User: The target is the head-to-tail stopper from Actinomycetes, possibly just one domain of it: MTEPLPGWCTPHSVTVEMHEGAGAYGDTYSAPVALACWRKETRQLVRDKNGDEVVSEAQLRLRPDEEGRDVEALFVPDSRVTLDSGRITYVIGAGRRDGLGFWDHVEVTLQ

The starting nanobody is: QVQLQESGGGLVQAGGSLRLSCAASGNIDDLYLLGWYRQAPGKEREFVAAINNEGRTAYADSVKGRFTISRDNAKNTVYLQMNSLKPEDTAVYYCASIFDGYWGQGTQVTVSS

How does it sit?

Expert: All structures and binding effects here are computed estimates, with no experimental test behind them. Numbering runs sequentially along each chain, without an antibody scheme.

The binder's CDR1 and CDR2 gather around target Trp8 and Trp103. Its Asp30 and Asp100 form salt bridges with target Lys40, and Asp100 also pairs with Arg61. Binder Phe99 lies against target Leu5 and Trp38, while framework residues cover the target's Gly99–Phe102 loop.

User: What happens in the opening round, with serine in place of binder Tyr32 and proline in place of Ile98?

Expert: The predicted effect is negative, so the start remains the running best. In CDR1, Tyr32 hydrogen-bonded to target Trp8's backbone and leaned on Trp38; in CDR3, Ile98 touched target Trp103. The variant has no reliable pose, perhaps because serine fills less space or proline constrains the loop.

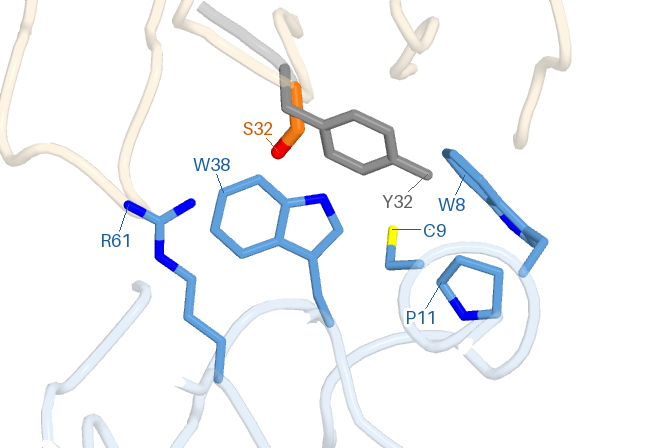
Serine in place of Tyr32 near target Trp8 and Trp38, with the old side chain gray, the new orange and target residues blue. Throughout, dashed lines are the polar contacts of just the one model drawn; some don't hold up in repeat predictions, and the text doesn't count them.

User: And phenylalanine in place of Tyr32, with leucine in place of CDR3's Phe99?

Expert: The modelled interface improves, making this the running best. Phe32 gives up the hydrogen bond but rests on target Cys9 and Trp38, and binder Asn52 now bonds to Trp8's backbone. Leu99 keeps only target Leu5, losing Trp38, Arg61 and His105. Tyrosine's hydroxyl seems dispensable, though neither mutation can be credited alone.

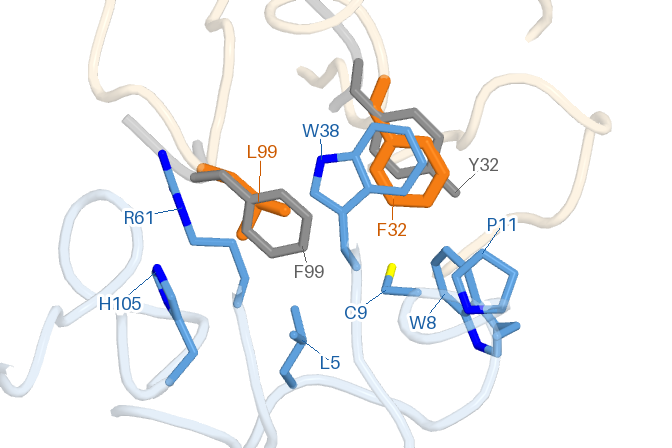
Phenylalanine in place of Tyr32 and leucine in place of Phe99, near target Leu5, Cys9 and Trp38.

User: What about leucine in place of CDR2's Arg56 and phenylalanine in place of CDR3's Tyr102?

Expert: Predicted binding is reduced. Arg56 lay against target Trp8, which leucine only grazes, and binder Asp29 loses target Lys40. Either ring at 102 merely brushes target Leu100, so the added hydrophobicity apparently buys nothing.

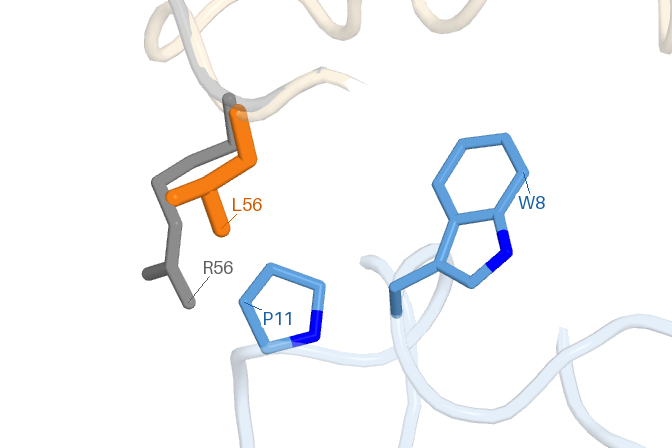
Leucine in place of Arg56 near target Trp8, with the old binder overlaid on the new pose.

User: Isoleucine in place of Leu99 and alanine in place of Gly101, both in CDR3?

Expert: This is inferior by the score. Ile99 adds target Arg61 and His105 to Leu5, and binder Ala101 and Ile98 settle against target Leu100. Binder Ala58 loses target Trp103, but the contacts don't clearly explain the decline.

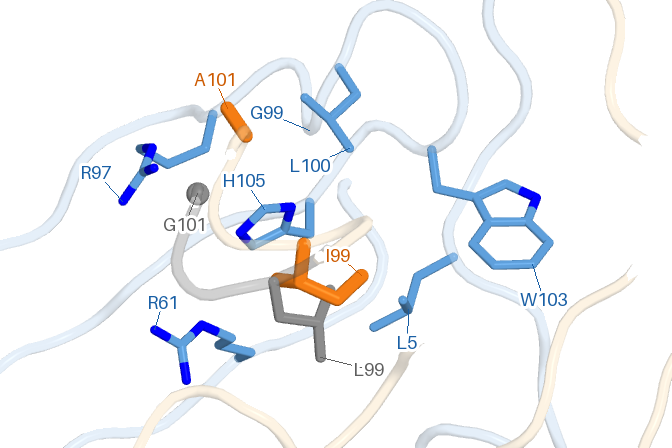
Isoleucine in place of Leu99 and alanine in place of Gly101, near target Leu5, Arg61 and Leu100.

User: Proline in place of CDR2's Ala58, with leucine in place of Gly101?

Expert: The modelled interface deteriorates. Leu101 reaches target Gly99 and Leu100, but Pro58 keeps only target Trp8, whereas alanine also met Trp103. Losing that aromatic neighbour may outweigh the gain.

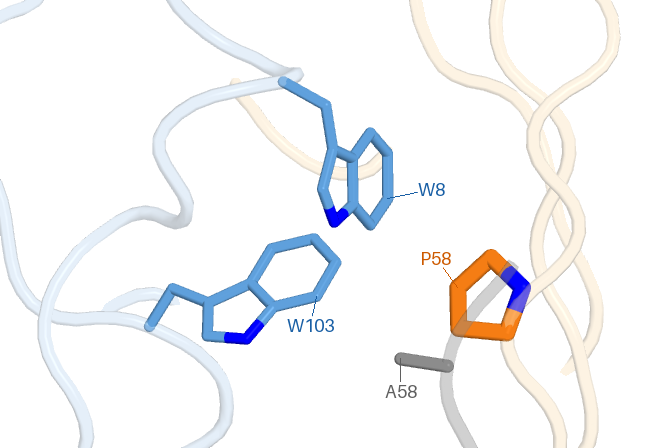
Proline in place of Ala58, beside target Trp8 and Trp103.

User: How do asparagine in place of Arg56 and arginine in place of Ala58 fare?

Expert: Predicted binding is improved, and both mutations join the running best. Asn56 still touches target Trp8. Arg58 retains both target tryptophans and adds a salt bridge to Glu3, while framework Tyr37 gains a hydrogen bond to target Leu100's backbone. Arginine plausibly suits this spot because it can lie along rings and still reach an acid.

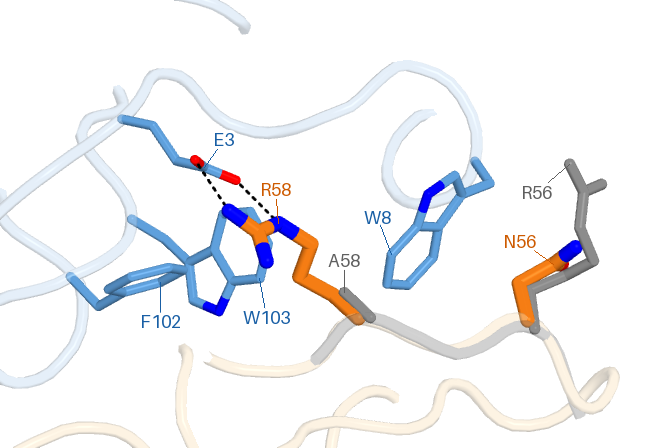
Asparagine in place of Arg56 and arginine in place of Ala58, near target Glu3, Trp8 and Trp103.

User: Asparagine in place of CDR1's Asp29 and alanine in place of CDR2's Thr57?

Expert: The predicted effect is strongly negative. Asp29 touched target Trp38 and Lys40 and bonded to Glu41's backbone; Thr57 only skimmed Trp8. Neither replacement holds a consistent contact, and binder Asp30's salt bridge and Tyr37's hydrogen bonds vanish. Removing negative charge beside the lysine is a likely cause.

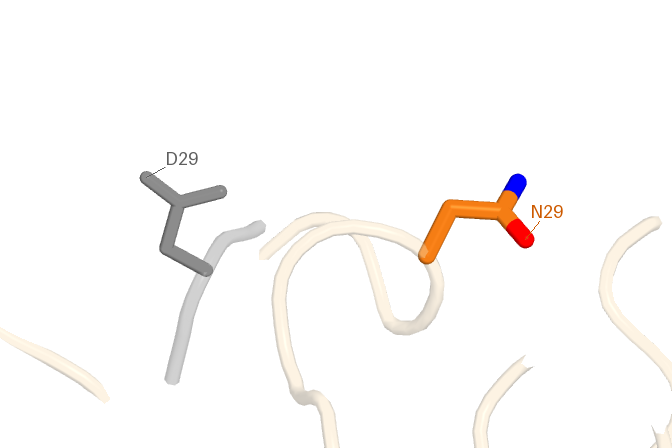
Asparagine in place of Asp29, with the old binder overlaid on the new pose and no target residue near enough to draw.

User: What if asparagine in place of Asp29 comes with valine in place of Leu99?

Expert: It is far inferior by the score. No dependable pose emerges. In the running best, Leu99 contacts target Leu5 and Arg61, which shorter valine may struggle to span. Asn29, shared with the previous round, is also suspect.

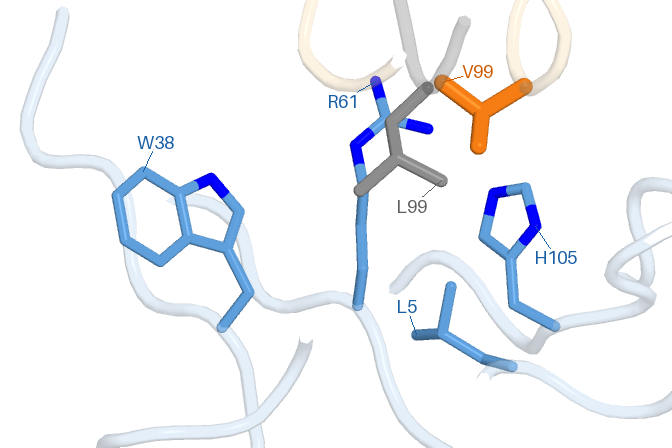
Valine in place of Leu99, near target Leu5, Trp38 and Arg61.

User: Aspartate in place of CDR2's Asn52 and proline in place of CDR3's Asp100?

Expert: Predicted binding falls sharply, and the pose becomes uncertain. Asn52 bonded to target Trp8's backbone, and aspartate lacks its hydrogen-donating amide. Proline cannot make Asp100's salt bridges to target Lys40 and Arg61, and it restricts the backbone. Either could be responsible.

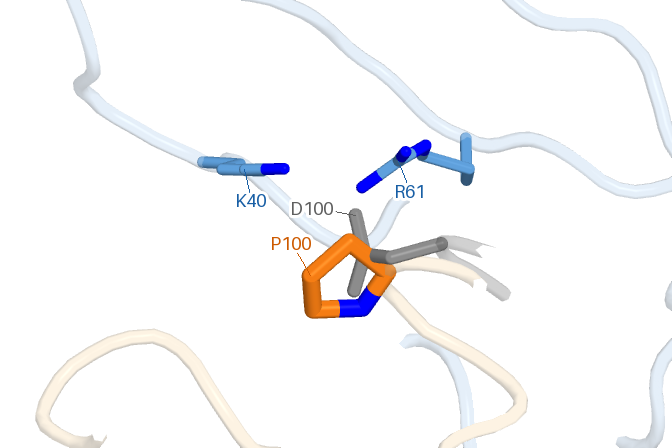
Proline in place of Asp100 near target Lys40 and Arg61, with the variant overlaid on the earlier pose.

User: In CDR1, tyrosine in place of Asn27 and threonine in place of Asp30?

Expert: The modelled interface deteriorates badly. Asn27 hardly met target Thr42, but Asp30 paired with Lys40, and neither replacement finds a lasting partner. Binder Asp29 trades target Trp38 for Thr42, suggesting the loop slips without that salt bridge.

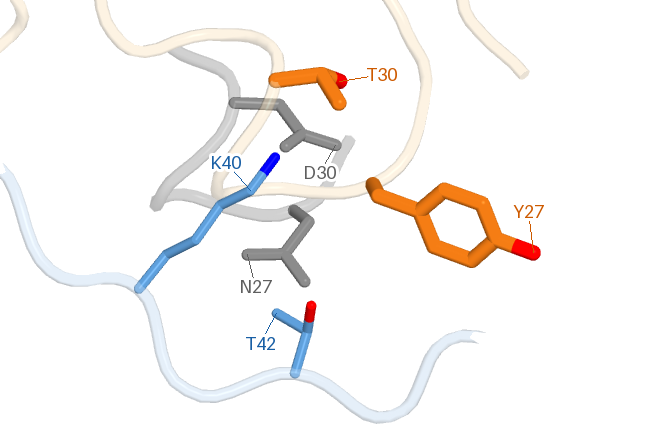
Tyrosine in place of Asn27 and threonine in place of Asp30, near target Lys40 and Thr42.

User: Glutamate in place of Asp29 and serine in place of Asp100?

Expert: The predicted effect is strongly positive, giving a new running best. Glu29 stays against target Trp38 and Lys40, with a backbone hydrogen bond to Trp38 replacing the bond to Glu41. Ser100 forfeits both salt bridges and scarcely meets the target. Binder Phe32 moves from target Trp38 to Pro11, and Leu99 gains Cys9. Perhaps the loops seat better with fewer acids crowding Lys40, but the two effects can't be separated.

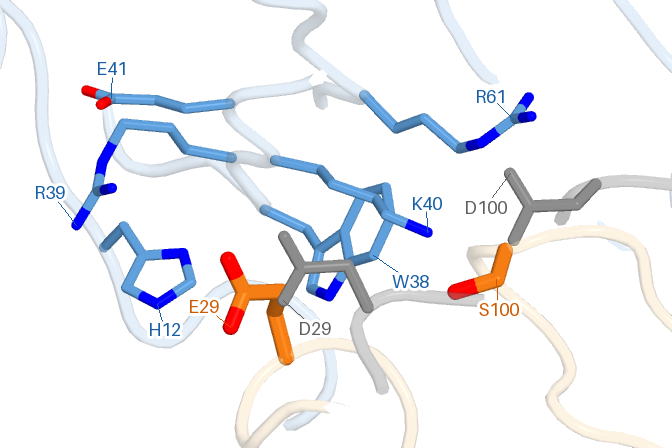
Glutamate in place of Asp29 and serine in place of Asp100, near target Trp38, Lys40 and Arg61.

User: Valine in place of Leu99 and valine in place of Gly101?

Expert: Predicted binding is greatly reduced, with no trustworthy pose. Leu99 now nestles among target Leu5, Cys9, Trp38 and Arg61, a space valine may underfill. Gly101 only grazed target Leu100, but a branched residue there could strain CDR3.

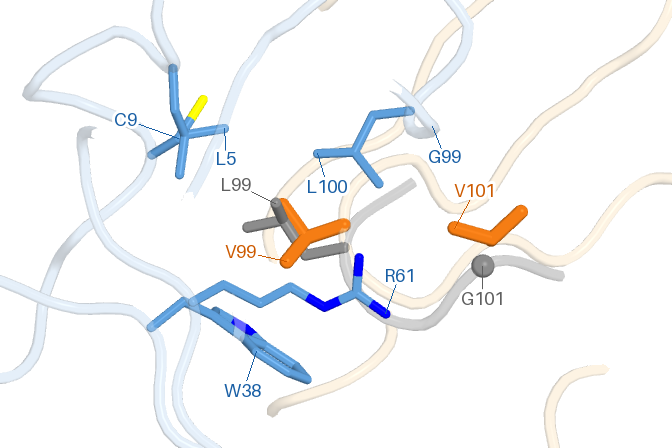
Valine in place of both Leu99 and Gly101, near target Leu5, Trp38 and Leu100.

User: Valine in place of CDR1's Leu33 and alanine in place of Leu99?

Expert: This proves far inferior by the score, and its placement is unresolved. Leu33 covered target Trp8 and Cys9, beside Leu99's patch. Shortening both probably hollows out the hydrophobic centre.

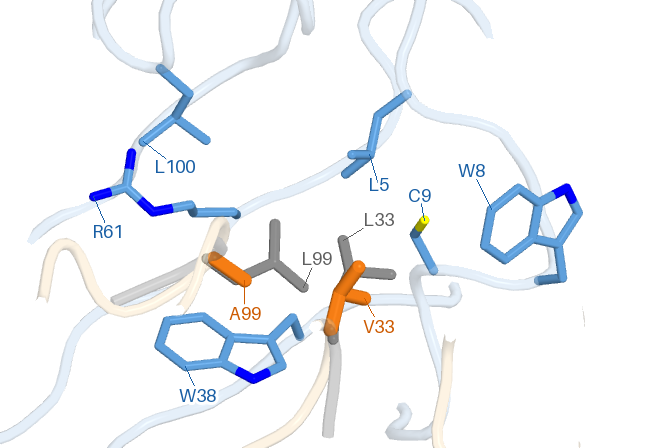
Valine in place of Leu33 and alanine in place of Leu99 near target Trp8, Cys9 and Trp38, with the variant overlaid on the earlier pose.

User: Tyrosine in place of Asn52 and glycine in place of Ile98?

Expert: The modelled interface deteriorates severely, leaving no settled pose. Tyrosine may be too bulky to reproduce Asn52's bond to target Trp8. Ile98 only brushed target Leu100 and Trp103, though glycine could loosen CDR3.

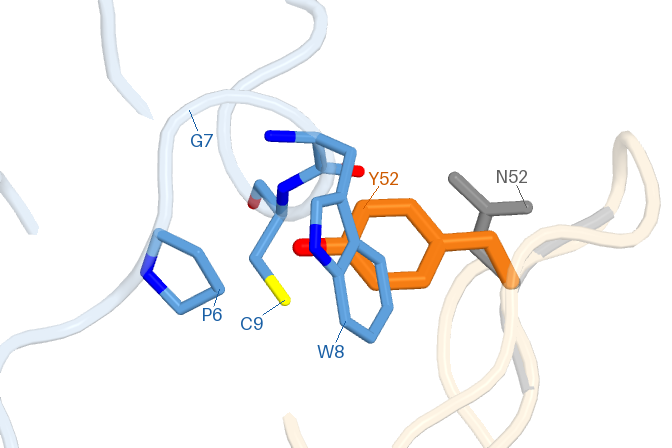
Tyrosine in place of Asn52 near target Trp8, with the variant overlaid on the earlier pose.

User: Aspartate in place of Glu29 and glycine in place of Arg58?

Expert: The predicted effect is markedly negative. Asp29 keeps target Lys40 but loses Trp38. Gly58 barely reaches target Trp8, surrendering Glu3, Phe102 and Trp103. Earlier running bests tolerated Asp29, so losing arginine may matter more, though Asp100 was present then.

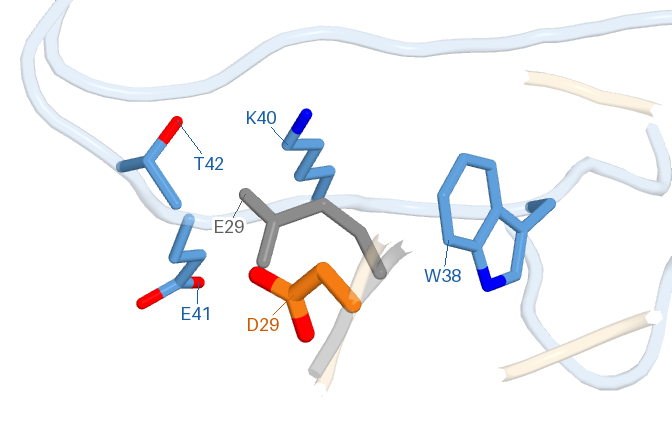
Aspartate in place of Glu29 near target Trp38 and Lys40, with the old binder overlaid on the new pose.

User: Histidine in place of Asn52 and methionine in place of Asn56?

Expert: Predicted binding drops steeply, and no convincing pose is found. Both asparagines sat against target Trp8, which larger side chains may crowd. Every replacement of Asn52 fares poorly, although always alongside another mutation.

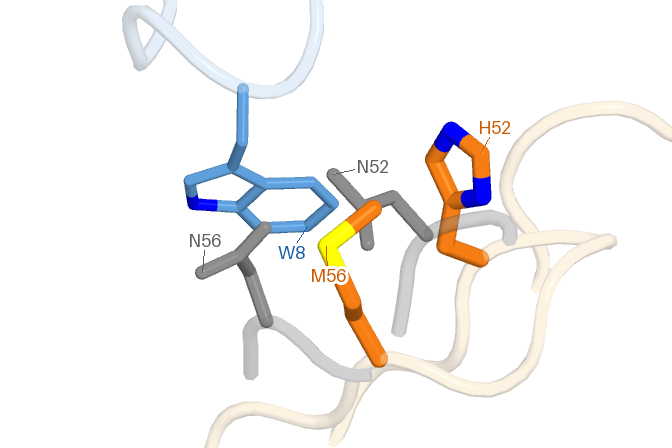
Histidine in place of Asn52 and methionine in place of Asn56, beside target Trp8.

User: Which design is best overall?

Expert: The one carrying Glu29, Phe32, Asn56, Arg58, Leu99 and Ser100. It is far superior to the start by the score, with a confidently modelled interface: QVQLQESGGGLVQAGGSLRLSCAASGNIEDLFLLGWYRQAPGKEREFVAAINNEGNTRYADSVKGRFTISRDNAKNTVYLQMNSLKPEDTAVYYCASILSGYWGQGTQVTVSS

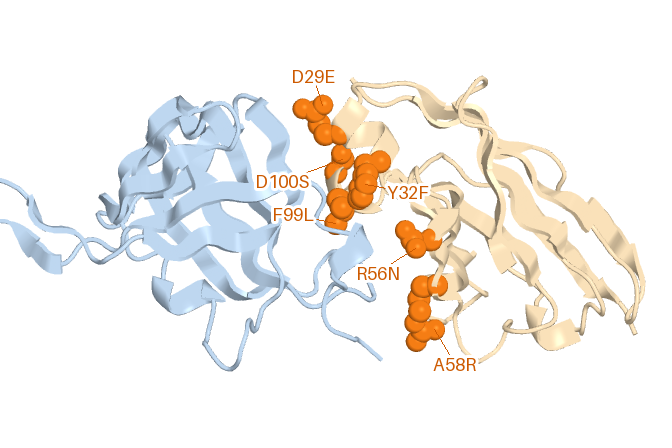
The final complex, with the target pale blue, the binder pale orange and changed side chains as orange spheres.

User: What does this target want from a binder?

Expert: The predictions favor hydrophobic side chains over target Leu5, Trp8, Cys9, Pro11 and Trp38, supplied by binder Phe32, Leu33 and Leu99. Around target Trp8, they favor a compact hydrogen-bonding amide at 52, with Asn56 alongside, and a long cation at 58 spanning the aromatics to target Glu3. Target Lys40 is best met by acids at 29 and 30, while small, neutral serine serves at 100. Framework Tyr37, Phe47 and Trp103 supply aromatic cover for the target's Leu100–Trp103 stretch.

Since mutations came in pairs, the cautions are inferences: avoid neutralizing 29 or 30, shrinking the leucines, replacing Asn52, stripping away Arg58, introducing prolines or enlarging Gly101.